The target was an NlpC/P60 domain-containing protein.

Target sequence: MTRDDIVTEARRYVALQTPWRHRGRTERGLDCIGLAVMIFEKFNLEYMDQDGYARTPDGEKFVDVIRQHMTLADPTALKPGMLLLFNDDARPCHVGILARQHGRLTLIHATADKKRTVEEPYDRRYAARFRMAFDFPGVED

Starting minibinder: RPRPRPRLVRIRFEDEDEDEDEDEDEYFFIVQADYDEDGDEDYEDAYEEVLREYRLDPSRYENSYRELEFEGRRYFNIHLRRR

In silico complex, binder last:
């Protein structure tokens, strides 16, 4: 599984215009972490999406679950196919898949603001909120 | 012997002016902290390095930062905004 493979699968959900749905885990609806779960399923990666973790919006539990399944990545070497984690004012609360389009960074994510899965420019708002980057298990450059 | 690169990274955006002489209203950097663990000086050293490397006038910018951790090392997500 390459970084390009991850981005391609994430872009498939953008092409489908998969709606945002709280706790969504299907092509018919995703929340921000649901996109990552679908990538795990696509490439047969092991993960535990237990009801307790999936239903709890606690920011630190959110980070803890991700760290159990993904490898923290070098924040000075951000690459397409990484999962980026962002703070809100109150807590860590959002993730998206980093990509590149025409030499510029983009973010692929299911977001309530847009009510669907989109790819949009990685802008100053996200740069200010950036907290952690993660690699999917076994990713190849 | 290969070294981790880069130690200091500027995050660029598609709407930034390509003219190197023009200042931007905002800058974002991710900087690895110095190996010396002299608490308060770690951020100040990183900020001074950013100012020097990018020839930024500190009197023109407010700075703020968030600390990040990777592999037992500290990094700073530094944000400069024009005053």
């Amino acid at each position: 599984m390459t970084r390009d493979d991850i981005v391609t699968e994430a872009r498939r959900y953008v092409a489908l215009q998969t709606p945002w749905r709280h706790r969504g885990r299907t092509e018919r609806g995703l929340d921000c972490i649901g996109l990552a779960v679908m990538i795990f399923e696509k490439f047969n990666l092991e993960y535990m999406d237990q009801d307790g973790y999936a239903r709890t919006p606690d920011g630190e539990k959110f980070v803890d679950v991700i760290r159990q399944h993904m490898t923290l990545a070098d924040p000075t070497a951000l690459k397409p196919g990484m999962l980026l984690l962002f703070n809100d004012d109150a807590r860590p609360c959002h993730v998206g898949i980093l990509a590149r389009q025409h030499g510029r960074l983009t973010l692929i994510h299911a977001t309530a603001d847009k009510k669907r899965t989109v790819e949009e420019p990685y802008d100053r708002r996200y740069a200010a909120r950036f907290r952690m980057a993660f690699d999917f298990p076994g990713v190849e450059d | 012997r290969p070294r981790p690169r880069p130690r200091l990274v500027r995050i660029r955006f598609e709407d930034e002016d390509e003219d190197e002489d023009e200042d931007e209203d905002e800058y974002f950097f991710i900087v690895q902290a110095d190996y010396d663990e002299d608490g308060d000086e770690d951020y100040e050293d990183a900020y001074e390095e950013v100012l020097r490397e990018y020839r930024l006038d500190p009197s023109r910018y407010e700075n703020s930062y968030r600390e990040l951790e990777f592999e037992g090392r500290r990094y700073f997500n530094i944000h400069l905004r024009r005053r």

All structures and binding effects here were computed, and only experiments could confirm them.

Mutant I11Y with R66Q; predicted target binding diminished. Y11 hydrogen-bonded to the backbone of the target's P75 and touched L78, while Q66 hydrogen-bonded to target N87 and the A128 backbone. However, binder I30 lost target P75, and both I30 and L68 lost F130. That nonpolar packing may have been worth more than the new bonds.

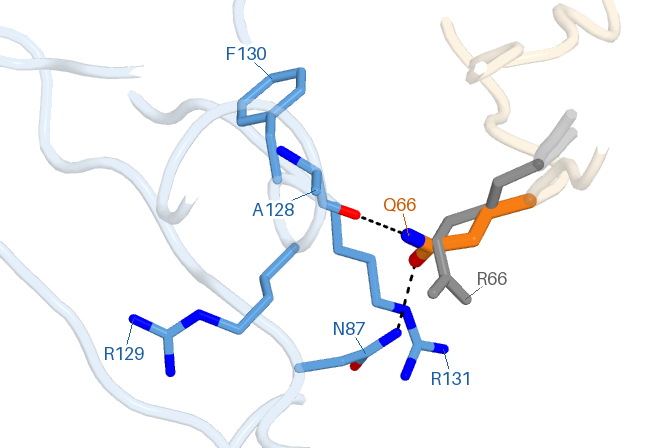
R66Q near target N87, A128 and F130, with the old side chain gray, the new one orange and target residues blue. The close-ups each come from a single predicted structure, whose polar contacts are dashed; some don't hold up in repeat predictions, and the text doesn't count them.

Following P6Q and F70Y, the binder was predicted to bind about as strongly as before. Its loop residue 6 had only grazed target T76. Y70 covered the same target stretch as F70, L72 through P75, so the ring apparently did the work and the hydroxyl was tolerated.

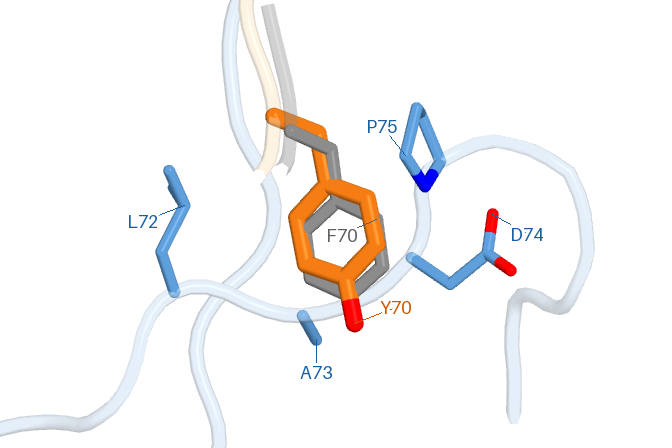
F70Y beside target L72, A73, D74 and P75.

F28Y, V31L, R66I and N77P together greatly weakened predicted binding, leaving no reliable model of the complex. Binder N77 had hydrogen-bonded to the backbone of target A127. Proline cannot donate that bond and suits strands poorly, making it a plausible culprit, though the other replacements could have contributed.

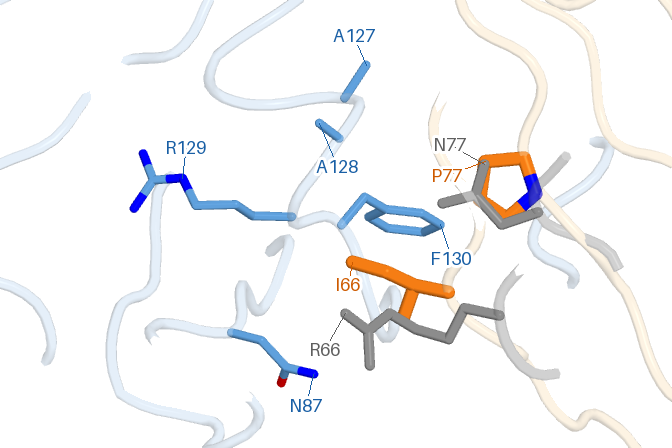
R66I and N77P with target N87 and A127 through F130.

Looked at R7K, E14Y, E18S and E53R. Predicted call: enhanced binding. K7 formed a salt bridge with target D74, and Y14 added a hydrogen bond to the packing against target R104; S18 and R53 made no lasting contact. Binder D15 and E16 gave up their salt bridges to target R124, D15 paired with R100 instead, and binder F13 made a backbone hydrogen bond with target L105. The loop seemed better seated, although no single replacement could be credited. This became the working design.

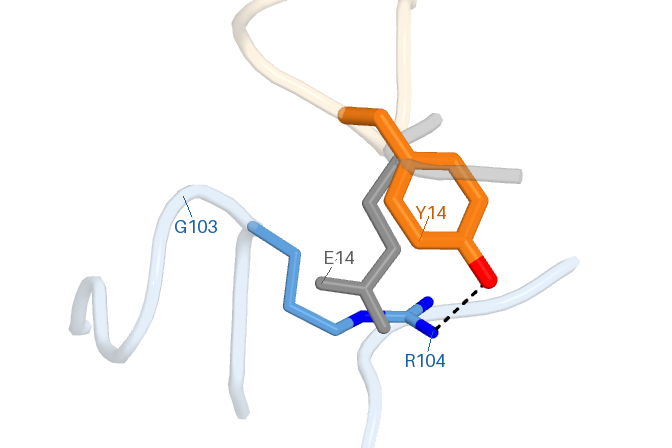
E14Y near target G103 and R104, with the old binder laid onto the new pose.

Mutant D15S, E26M, I30M and E69K; predicted binding fell sharply, and no convincing complex emerged. The binder lost the carboxylates of D15 and E26, which had paired with target R100 and R124, a likely cost on this arginine-rich surface. Its I30 packing on target P75, T76 and F130 may also have suffered.

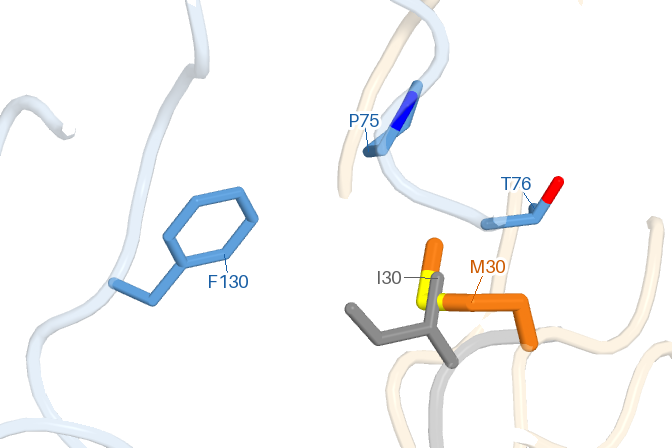
I30M with target P75, T76 and F130.

Following R66H and E69D, modelled binding was about as strong as before. In the working design, R66 bonded to target N87 and D89 but lay against the like-charged R131. H66 traded these contacts for a hydrogen bond to the target's F130 backbone, apparently an even exchange. Binder residue 69 only brushed target L72 either way.

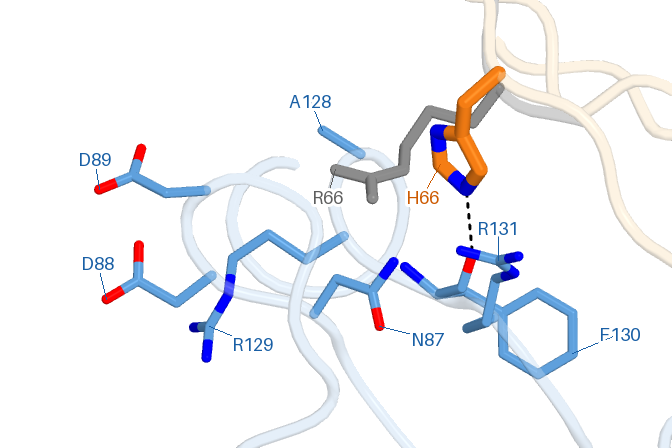
R66H among target N87, D89, F130 and R131.

V31I with R66H left predicted binding essentially unchanged. Binder residue 31 had no persistent target contact, and H66 again found the backbone of target F130. Binder L68 gained packing on target P75, while D15 lost its packing on R100. The working design kept R66.

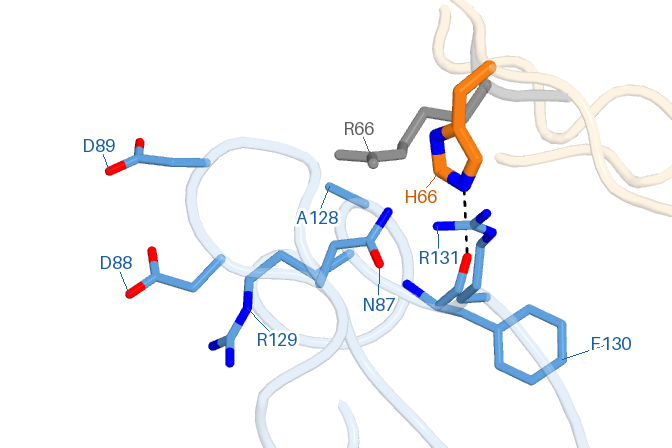
R66H with target N87 through D89 and A128 through R131.

Looked at D15E and L68F. Predicted call: greatly reduced binding. E15 kept its backbone bond to target G103 but lost the salt bridge to R100, suggesting that side-chain length mattered as well as charge. The bulkier F68 added contact with target P75, while nearby binder R66 lost N87 and R131.

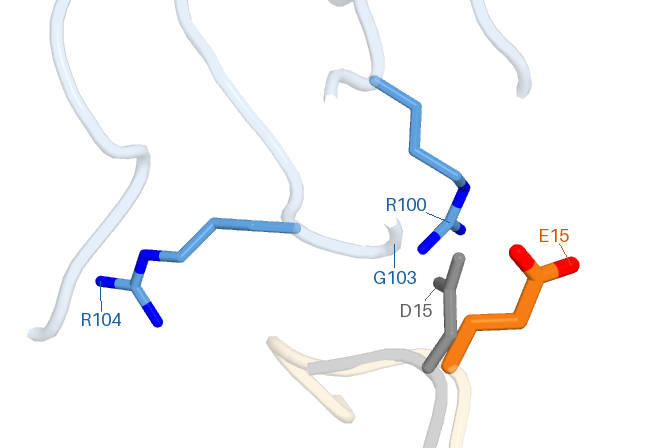
D15E near target R100, G103 and R104.

Mutant K7R, Y14E, L68F and H79R; predicted binding dropped steeply, with no trustworthy placement on the target. This reverted the binder residues touching target D74 and R104, and again put a ring where leucine had fitted against target F130 and R131. H79 had made no regular contact. The causes could not be separated.

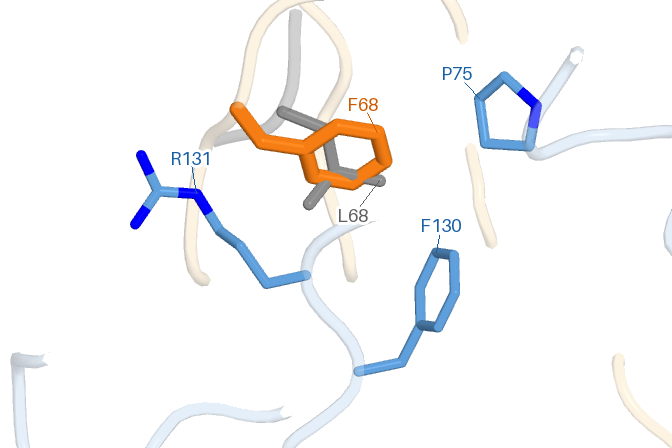
L68F with target P75, F130 and R131.

Following L68N and N77L, the binder was predicted to bind more weakly. Polar N68 left target F130 and R131 for M132. L77 packed against the vacated pair but could not reproduce asparagine's hydrogen bonds to the target backbone at A127 and F130. Binder I30 also lost F130, and new contacts from K7 and Y75 apparently did not compensate.

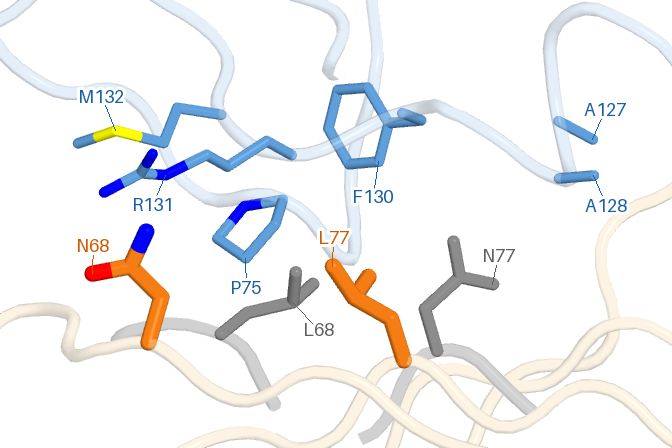
N77L and L68N around target A127, F130, R131 and M132.

K7I and D15W severely weakened predicted binding, and the complex could not be modelled with confidence. Both put hydrophobic side chains in place of charged loop residues, probably costing the binder its salt bridges to target D74 and R100.

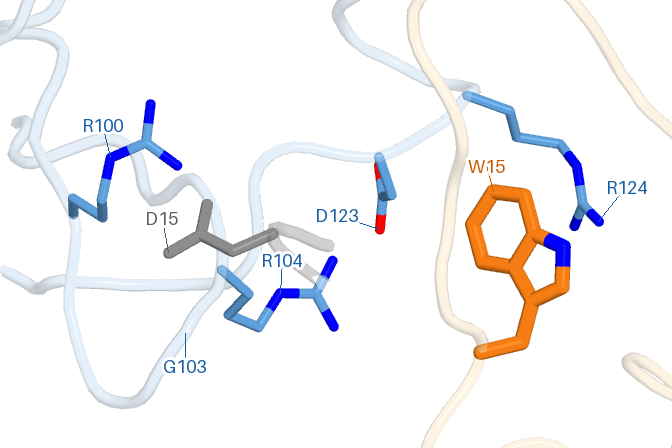
D15W near target R100, G103 and R104, with the variant laid onto the earlier design's pose.

Looked at Y14E and N77T. Predicted call: much reduced binding. E14 formed a salt bridge with target R104, but the loop returned to its starting contacts: binder D15 and E16 paired with target R124, and the bonds to R100 and L105 disappeared. This hinted that tyrosine helped position the loop. The shorter T77 also lost both bonds to the target backbone, so either replacement could have been responsible.

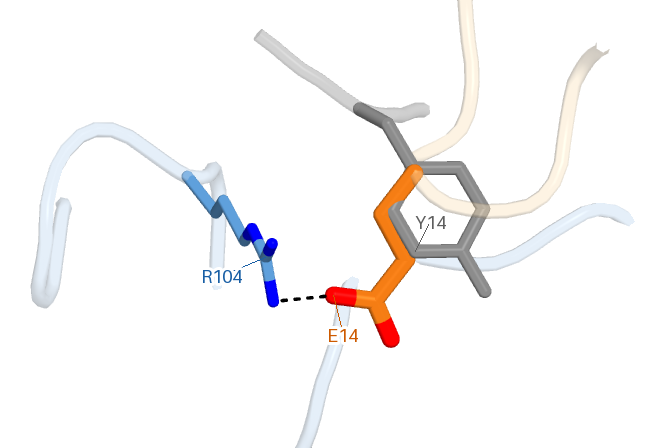
Y14E beside target R104, with the old binder laid onto the new pose.

Mutant L68I with F70M; predicted binding diminished greatly. I68 still touched target F130 and R131, M70 lost only A73 from the target stretch that F70 covered, and binder R66 lost N87 and R131. These modest changes did not fully explain the drop, though leucine's shape and a flat ring may have fitted better.

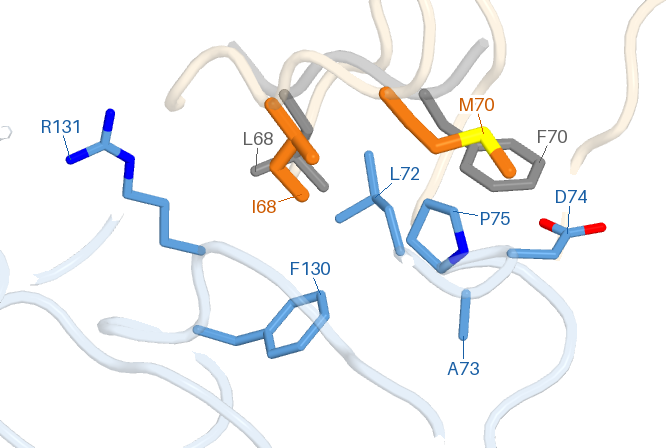
F70M and L68I with target L72 through P75, F130 and R131.

Following Y27F and R66H, the binder was predicted to bind more strongly. H66 bonded to the target's F130 backbone and this time also packed against R129, while binder L68 gained target P75 and D15 lost its packing on R100. Since R66H had been neutral with other partners, Y27F may have helped indirectly, but binder residue 27 made no sustained target contact and the reason remained unclear. Both replacements entered the working design.

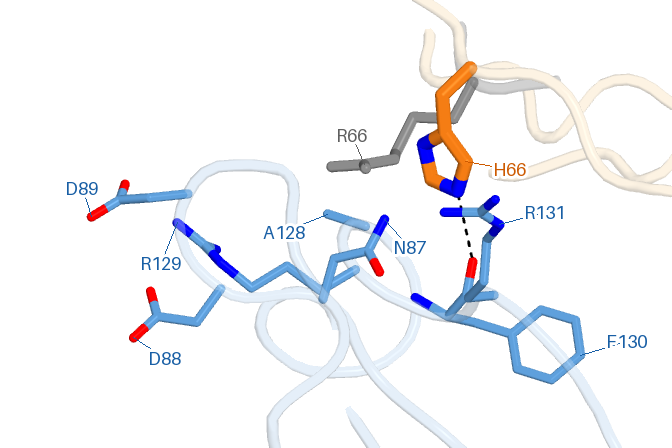
R66H near target N87, D89, R129, F130 and R131.

F28L and I30V weakened predicted binding substantially. Both shrank side chains on the binder's second strand. L28 kept target A127 but lost R124 and A128, and V30 kept T76 but lost P75 and F130. Binder N77 also lost its bond to F130. The smaller residues probably underfilled the interface.

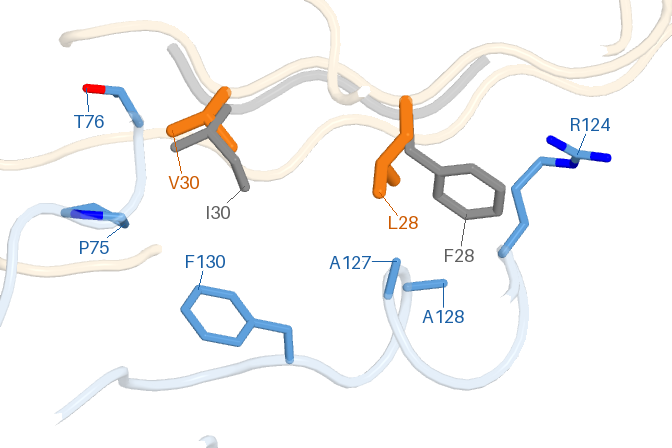
F28L and I30V with target P75, T76, R124, A127, A128 and F130.

Looked at E48R and E69D. Predicted call: little effect on binding. Binder residue 48 sat in a helix without steady target contact, which probably explained why reversing its charge was tolerated. D69 skimmed target L72 as E69 had, and binder L68 lost P75 without evident cost.

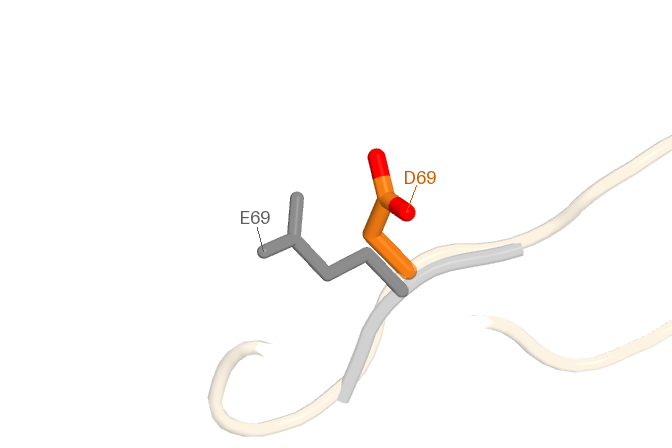
E69D, with no target residue close enough to be drawn.

Mutant K7D with F28Y; predicted binding was far weaker. D7 lost the salt bridge to target D74, as expected for two acids, and binder D15 lost its bridge to target R100. Y28 retained phenylalanine's contacts, so the lost charge pairs were the more visible explanation, though a cost from the hydroxyl could not be excluded.

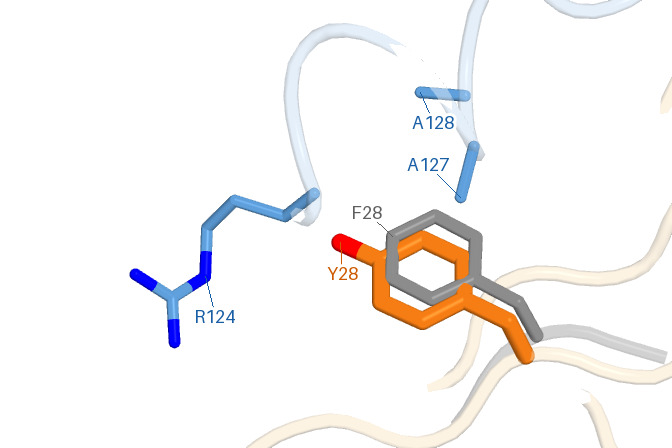
F28Y against target R124, A127 and A128.

Following F13Y, E26T, F28H and I30M, the binder was expected to bind more weakly. Y13 and M30 kept their predecessors' contacts. T26, however, lost the salt bridge and packing with target R124, and the smaller, more polar H28 only grazed A127. Losing this hold on the target helix probably mattered, and binder N77 also lost its bond to target F130.

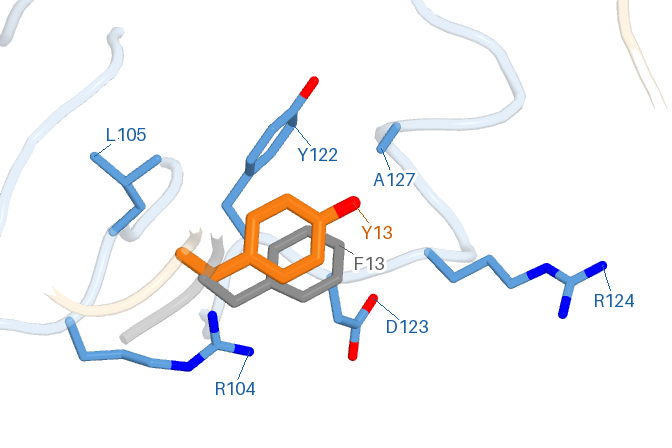
F13Y with target L105, Y122, D123 and A127.

K7E, V9S, F28R and N77D sharply weakened predicted binding. E7 lost target D74, while S9 still touched T76. R28 hydrogen-bonded to target Y122 but lost R124 and A128. D77 lost both backbone bonds, consistent with a carboxylate being unable to donate them as an amide does. Binder I30 and Y75 also lost packing.

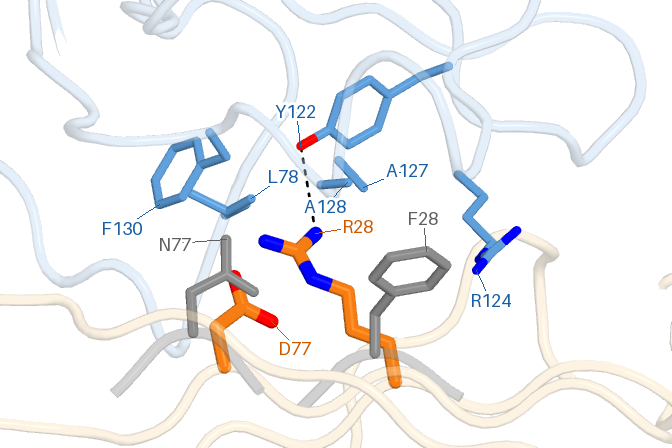
F28R and N77D near target Y122, R124, A127, A128 and F130.

The best design overall carried R7K, E14Y, E18S, Y27F, E53R and R66H. Its predicted binding was far stronger than the starting binder's, and its interface was modelled with confidence.

Final sequence: RPRPRPKLVRIRFYDEDSDEDEDEDEFFFIVQADYDEDGDEDYEDAYEEVLRRYRLDPSRYENSYHELEFEGRRYFNIHLRRR

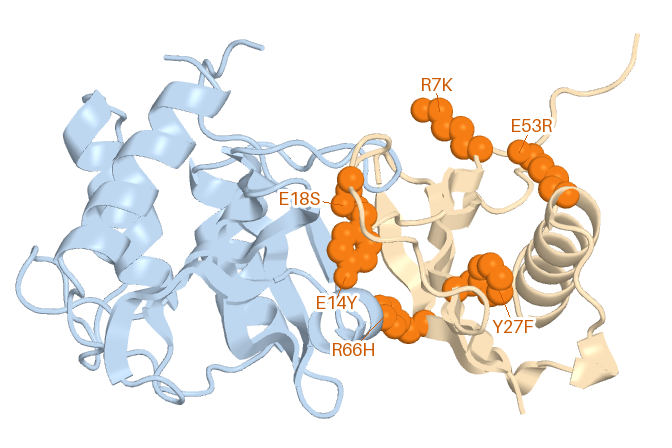
The final complex, with the target pale blue, the binder pale orange and side chains that differ from the start as orange spheres.

The predictions favored a well-filled nonpolar center: binder F28 against target R124, A127 and A128, I30 and L68 around P75 and F130, and phenylalanine or tyrosine at 70 over L72 through P75. Binder F13 covered target Y122, D123 and A127, while V9 and Y75 met T76. The preferred polar contacts came from binder N77, and in the best design H66, bonding to the target backbone.

Around that center, the models favored binder K7 opposite target D74, Y14 against R104, the short acid D15 at R100, and E26 at R124. Since replacements always came in groups, these preferences were inferences. The predictions argued against shrinking or polarizing the central side chains, reshaping L68, replacing N77 or removing the charge pairs, even when new contacts appeared in exchange.